Researcher: The starting design is a nanobody against a bacterial NlpC/P60 domain-containing protein.

Target sequence: MKRLNNMEASGISREEKIKKLIETAVSLIGRPYEYGAYLNPAADKKIAFDCSSFIQYIFGKVGMELPRSTILQAAAPGKEVSGKTGDEMMPGDVIFFEGNIGHYRHDLFPGRKIFVGHAGLFIGNNRIIHATNNVSVSGVVGQFLNELPAPPYNIVLIKRFF

Starting nanobody: EVQLVESGGGLVQPGGSLRLSCAASGFLLLVYDMSWVRQAPGKGLEWIGRIDMLRITKYNPSLKSLVTISRDNSKNTLYLQMNSLRAEDTATYYCARIDNRYGRHFDIWGQGTTVTVSS

Predicted structure:
């Protein structure tokens, strides 16, 4: 039985997953935002997204099943990216932003003050793709990370899932 | 080492078409916005257009009908298609990488490829 060496294949496979992840995310730009879209995740054409169903969908296309809710995605197994600068982030990282309403989830993040209200995909070069809805922007969009207003886009966690 | 290498220049007759290529190495083109710029002999730099990493294009209004920028991320290559070329399109053509980390600017340039439109 000649099973490929997953360590060597995962190096090449990881790069291809990142490319597909970003290409999928880019292909969804313009899709409408719909809060509670997770109630209809199998909806076909014209798929609407909220922030976490967008993340769930694109990661699903590269074979990774992430939870439906943003806070469970933030708590899902993966490497926490510790840097506070863009120099440590890599394309494919998920950025989690502070929530507007909620309480710290000490059951998920013991000893930490983390509550999450939004998520987006970092695609490198100071840019994020996310499904968002505010007075200026609605739907799946690409934005420069450093031009996002804080609040509500205060970063609280960055995760690298593969 | 990070490089951009343009190719496809040369002599072309008026009214002709030409496709320039810009091969990127040392980085993934997929995650960068890219521009084409030209410089006619004895003139300053003239911006042609850009394509962002989301494949949205913007062009110099004076050139918009004559040029198309595209990218093939699988080949790590940027393209400039030029049509209906005239003598004033004679120039050295450069591709440039856009850095958005601390403000937008061109951080990497190619050596350029020369296009001569000769009647």
């Amino acid at each position: 039985m000649k099973r490929l060496n997953n360590m060597e294949a995962s190096g090449i496979s990881r790069e291809e997953k990142i490319k597909k992840l970003i290409e999928t995310a880019v292909s969804l730009i313009g899709r409408p935002y719909e809060y509670g879209a997770y109630l209809n995740p199998a909806a076909d054409k014209k798929i609407a997204f909220d922030c976490s169903s967008f993340i769930q969908y694109i990661f699903g296309k590269v074979g990774m099943e992430l939870p439906r809710s943003t806070i469970l995605q933030a708590a899902a197994p993966g490497k926490e990216v510790s840097g506070k600068t863009g120099d440590e982030m890599m394309p494919g990282d998920v950025i989690f932003f502070e929530g507007n309403i909620g309480h710290y989830r000490h059951d998920l993040f013991p000893g930490r003050k983390i509550f999450v209200g939004h998520a987006g995909l970092f695609i490198g070069n100071n840019r994020i793709i996310h499904a968002t809805n505010n007075v200026s922007v609605s739907g799946v969009v690409g934005q420069f990370l450093n031009e996002l207003p804080a609040p509500p886009y205060n970063i609280v966690l960055i995760k690298r899932f593969f | 080492e990070v490089q951009l290498v343009e190719s496809g220049g040369g002599l072309v007759q008026p009214g002709g078409s030409l496709r320039l290529s810009c091969a990127a190495s040392g980085f993934l083109l997929l995650v960068y916005d890219m521009s084409w710029v030209r410089q006619a002999p004895g003139k300053g730099l003239e911006w042609i257009g850009r394509i962002d990493m989301l494949r949205i294009t913007k062009y110099n209004p004076s050139l918009k009908s004559l040029v198309t920028i595209s990218r093939d991320n699988s080949k790590n290559t940027l393209y400039l298609q030029m049509n209906s070329l005239r003598a004033e399109d004679t120039a050295t053509y450069y591709c440039a990488r856009i850095d958005n980390r601390y403000g937008r600017h061109f951080d990497i340039w190619g050596q350029g490829t020369t296009v001569t439109v000769s009647s």

How does it sit?

Modeller: All structures and binding outcomes here are computational estimates, and none has been measured. Numbering runs sequentially along each chain, not by an antibody scheme. In the binder's CDR1, L30 rests on the target's helical K19, I22 and E23, V31 on I22 and P91, and Y32 on N125. Binder D33 and D52 form salt bridges with target R127. In CDR2, M53 and L54 meet the target's I123, R127 and I29, while CDR3 reaches its N125 and F144.

Researcher: The first step pairs L28F with M53L. Binder L28 only grazes target E15, and M53 lies against target I123 and R127. Does the pair cost us any binding?

Modeller: No cost; predicted binding holds, and the start remains the working design. F28 meets target E15 and K19, while L53 keeps R127 and trades I123 for V26. These shifts may be minor, or may cancel.

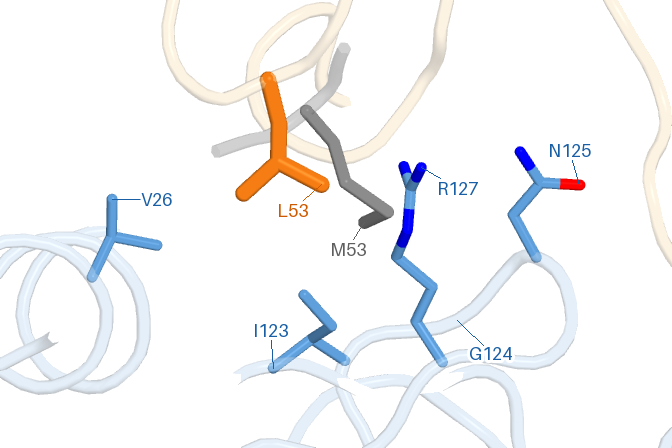
M53L, with the old side chain gray, the new one orange, and target residues including V26, I123 and R127 blue. The close-ups each come from a single predicted structure, whose polar contacts are dashed; the discussion ignores those that don't recur across predictions.

Researcher: In CDR3, N100 has a backbone hydrogen bond to target N125 and touches F144, while R101 just brushes N125. How do you rate N100T with R101H?

Modeller: Most likely harmful to predicted binding, so neither is kept. The nanobody cannot be placed reliably, which leaves no contacts to explain why.

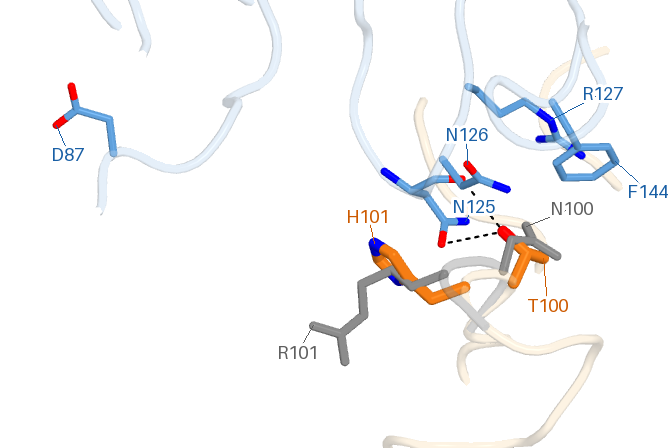
N100T and R101H beside target N125, N126 and F144.

Researcher: Back to binder L28, at the fringe of target E15. What happens if we go with L28W?

Modeller: Predicted binding improves, and W28 enters the working design. It lies along the target's helical E15, I18, K19 and I22. The broad indole ring probably covers the isoleucines and the carbon stems of the charged residues, a surface leucine hardly reaches.

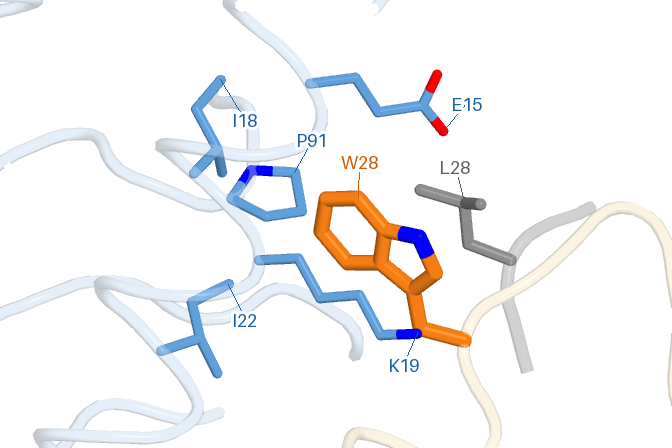
L28W with target E15, I18, K19 and I22.

Researcher: Binder Y32 touches target N125. Binder N100 contacts N125 and F144, its backbone now bonding to both N125 and N126. Do Y32F and N100W cost us anything?

Modeller: Yes, some predicted binding is lost, and both are dropped. F32 still meets target N125, but W100 retains only F144. The bulky ring may pull the backbone away from its hydrogen bonds, though removing Y32's hydroxyl could also matter.

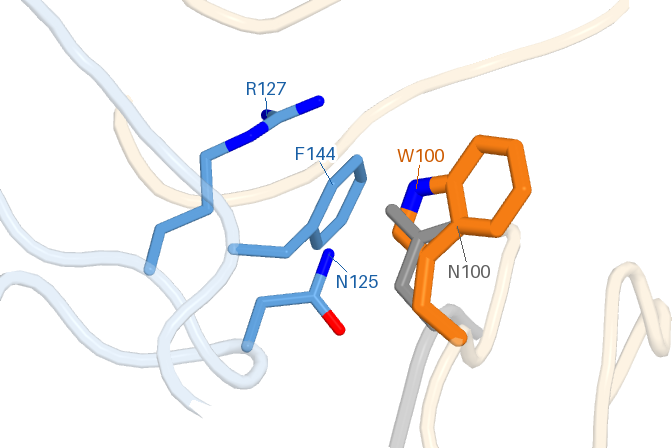
N100W near target N125, R127 and F144.

Researcher: Binder L54 sits on target I29, and binder I98 now scarcely reaches N125. Rate L54R together with I98T.

Modeller: Harmful, the prediction suggests, so the working design stands. R54 still touches target I29, T98 has no consistent contact, and binder V31 gains a backbone hydrogen bond to N125. A charge beside hydrophobic I29 may be unfavorable, or threonine may support CDR3 less well.

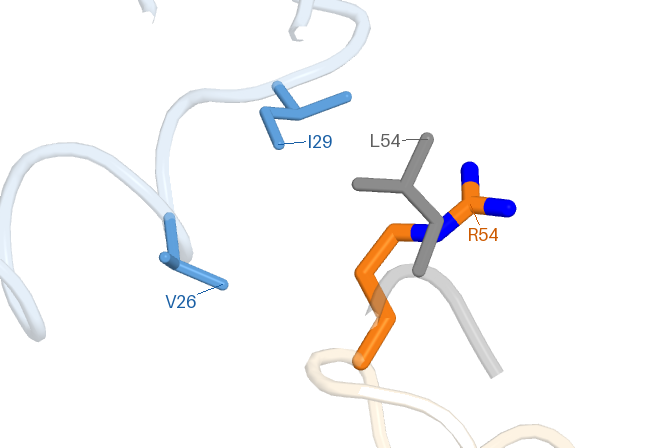
L54R alongside target V26 and I29.

Researcher: Binder W28 covers target E15, I18, K19 and I22. What happens with W28F?

Modeller: Modelled binding gets weaker, so tryptophan stays. Phenylalanine reaches the same residues, but its smaller ring presumably buries less of their surface.

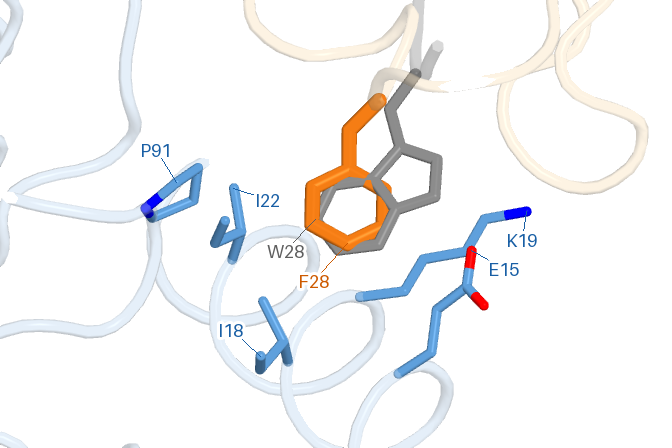
W28F with target E15, I18, K19 and I22.

Researcher: Next come M53I and N100Y. Binder M53 contacts target I123 and R127, and N100 engages N125, N126 and F144. Is there a cost?

Modeller: No, the design gains predicted binding, and both mutations carry forward. I53 touches only target R127. Y100 preserves the backbone bonds to N125 and N126 and the packing against N125 and F144. Its ring may suit aromatic F144, but this step cannot separate that from the effect of isoleucine.

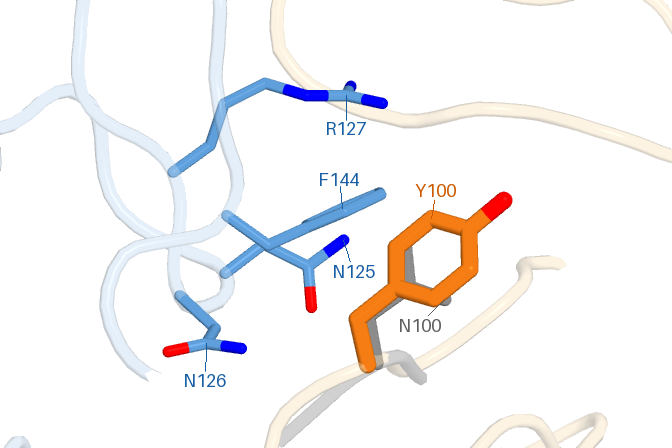
N100Y among target N125, N126, R127 and F144.

Researcher: With binder I53 against target R127, and Y100 on N125, N126 and F144, how would you rate I53E plus Y100H?

Modeller: Very harmful, by the prediction, and neither is adopted. No dependable pose emerges, so the cause is unclear. Glutamate near target R127 might suggest a salt bridge, but nothing here shows one forming.

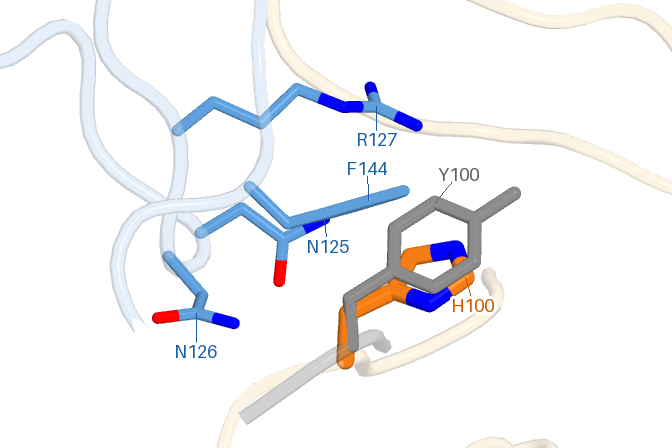
Y100H near target N125, N126, R127 and F144.

Researcher: Binder R101 now leans on target N125. What does R101N do to binding?

Modeller: Nothing really; the prediction is roughly unchanged, and R101 stays. Asparagine keeps that contact and adds a hydrogen bond to the backbone of target N126. The bond may only repay the cost of displacing water.

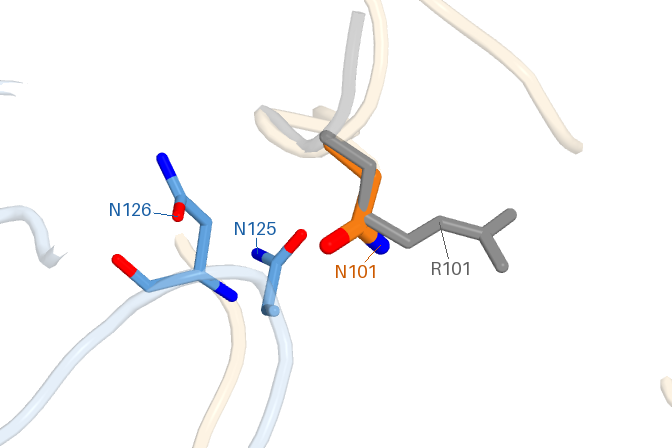
R101N beside target N125 and N126.

Researcher: Binder L30 lies on target I22 and E23, and Y100 on N125, N126 and F144. Do we give anything up with L30I and Y100L?

Modeller: Yes, a great deal of predicted binding, so both are discarded. I30 keeps target E23 but loses I22, while L100 retains tyrosine's partners and backbone bonds. Branching closer to the backbone may spoil the fit at position 30, and losing the aromatic ring at 100 may contribute.

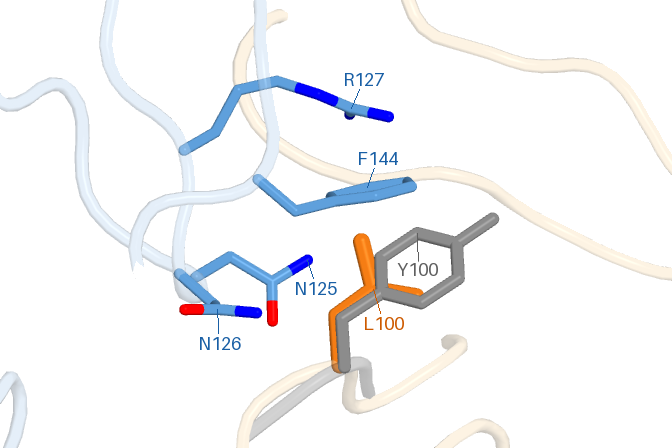
Y100L with target N125, N126, R127 and F144.

Researcher: Rate L54V, which shortens the binder side chain resting on target I29.

Modeller: Most likely beneficial to predicted binding, and V54 joins the working design. It still touches I29, so the contacts don't explain the gain. Perhaps a compact hydrophobic group fits with less strain.

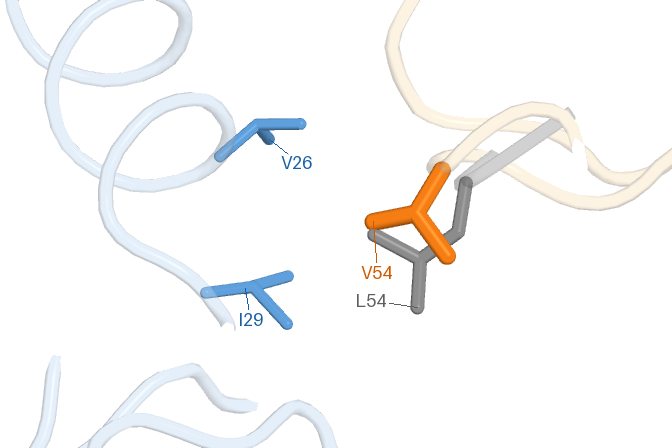
L54V alongside target V26 and I29.

Researcher: Binder L30 now spans target I22, E23 and V26, while I53 meets R127. What if we go with L30Q and I53W?

Modeller: Computed binding gets far weaker, and we keep neither. There is no trustworthy pose to inspect. Polar glutamine may suit the target's I22 and V26 poorly, or tryptophan may crowd R127, but both ideas are conjecture.

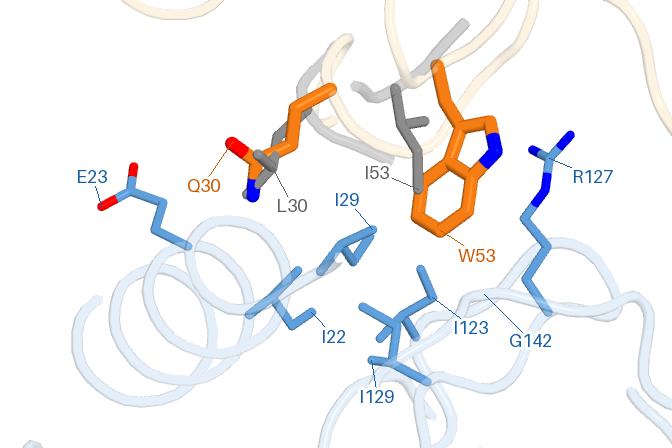
I53W and L30Q amid target I22, E23, I29, I123 and R127.

Researcher: Binder W28 still lies across target E15, I18, K19 and I22. Does W28Q cost us anything?

Modeller: Yes, predicted binding falls sharply, so W28 remains. Glutamine touches only target K19. Together with the leucine and phenylalanine results, this suggests that the helix rewards broad nonpolar coverage.

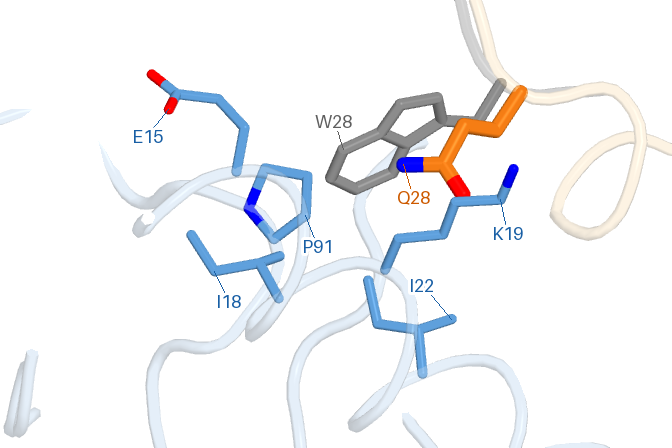
W28Q with target E15, I18, K19 and I22.

Researcher: Binder R101 still touches target N125. How does R101N rate now that V54 is present?

Modeller: Neutral, most likely, according to the prediction, and the working design keeps arginine. N101 again contacts target N125 and bonds to the backbone of N126, so an extra hydrogen bond need not bring a net gain.

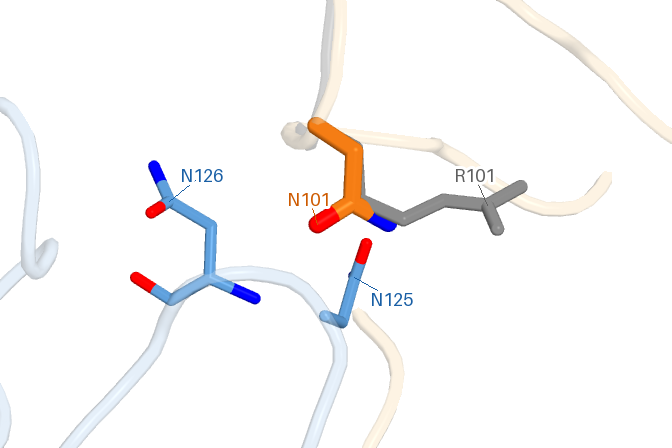
R101N next to target N125 and N126.

Researcher: Binder V31 now sits against target I123. What happens with V31N?

Modeller: Binding is predicted to weaken greatly, so valine stays. N31 hydrogen-bonds to the backbone of I123 in place of packing against it, and binder L30 shifts, losing target V26 and gaining K19. The polar bond apparently cannot make up for the disturbed hydrophobic packing.

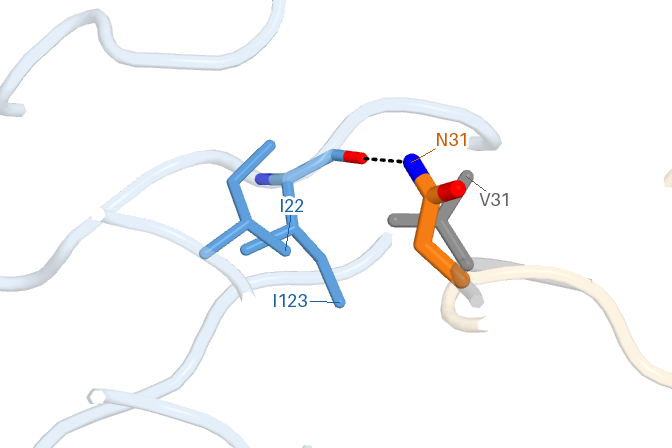
V31N near target I22 and I123.

Researcher: Which design comes out best overall?

Modeller: The one carrying L28W, M53I, L54V and N100Y. Its predicted binding is far better than the start's, with moderate confidence in the modelled interface.

Its sequence: EVQLVESGGGLVQPGGSLRLSCAASGFWLLVYDMSWVRQAPGKGLEWIGRIDIVRITKYNPSLKSLVTISRDNSKNTLYLQMNSLRAEDTATYYCARIDYRYGRHFDIWGQGTTVTVSS

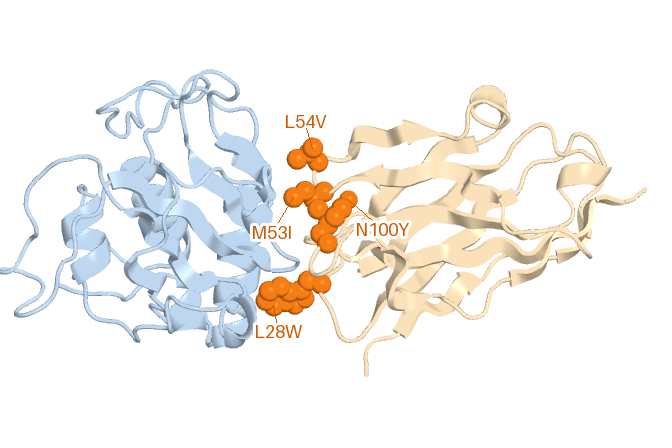
The whole final complex, with the target pale blue, the binder pale orange and side chains that differ from the start as orange spheres.

Researcher: So what does this target want from a binder?

Modeller: The predictions favor hydrophobic coverage from CDR1: tryptophan at 28 across the target's E15, I18, K19 and I22, leucine at 30 on I22, E23 and V26, and valine at 31 on I123. They also favor compact valine at 54 against target I29. Target R127 is met by the binder's acidic D33 and aliphatic I53. Binder Y32, I98 and R101 gather around target N125, while Y100 packs against F144 and bonds through its backbone to N125 and N126. Single mutations support the choices at 28, 31 and 54, whereas those at 30, 53 and 100 rest on paired changes.

The clearest things to avoid are a smaller or polar side chain at binder position 28 and a polar one at 31. Paired steps also caution against charge at 53 or 54, tryptophan at 53 or 100, and replacing L30. In these predictions, well-fitted nonpolar packing counts for more than an added hydrogen bond.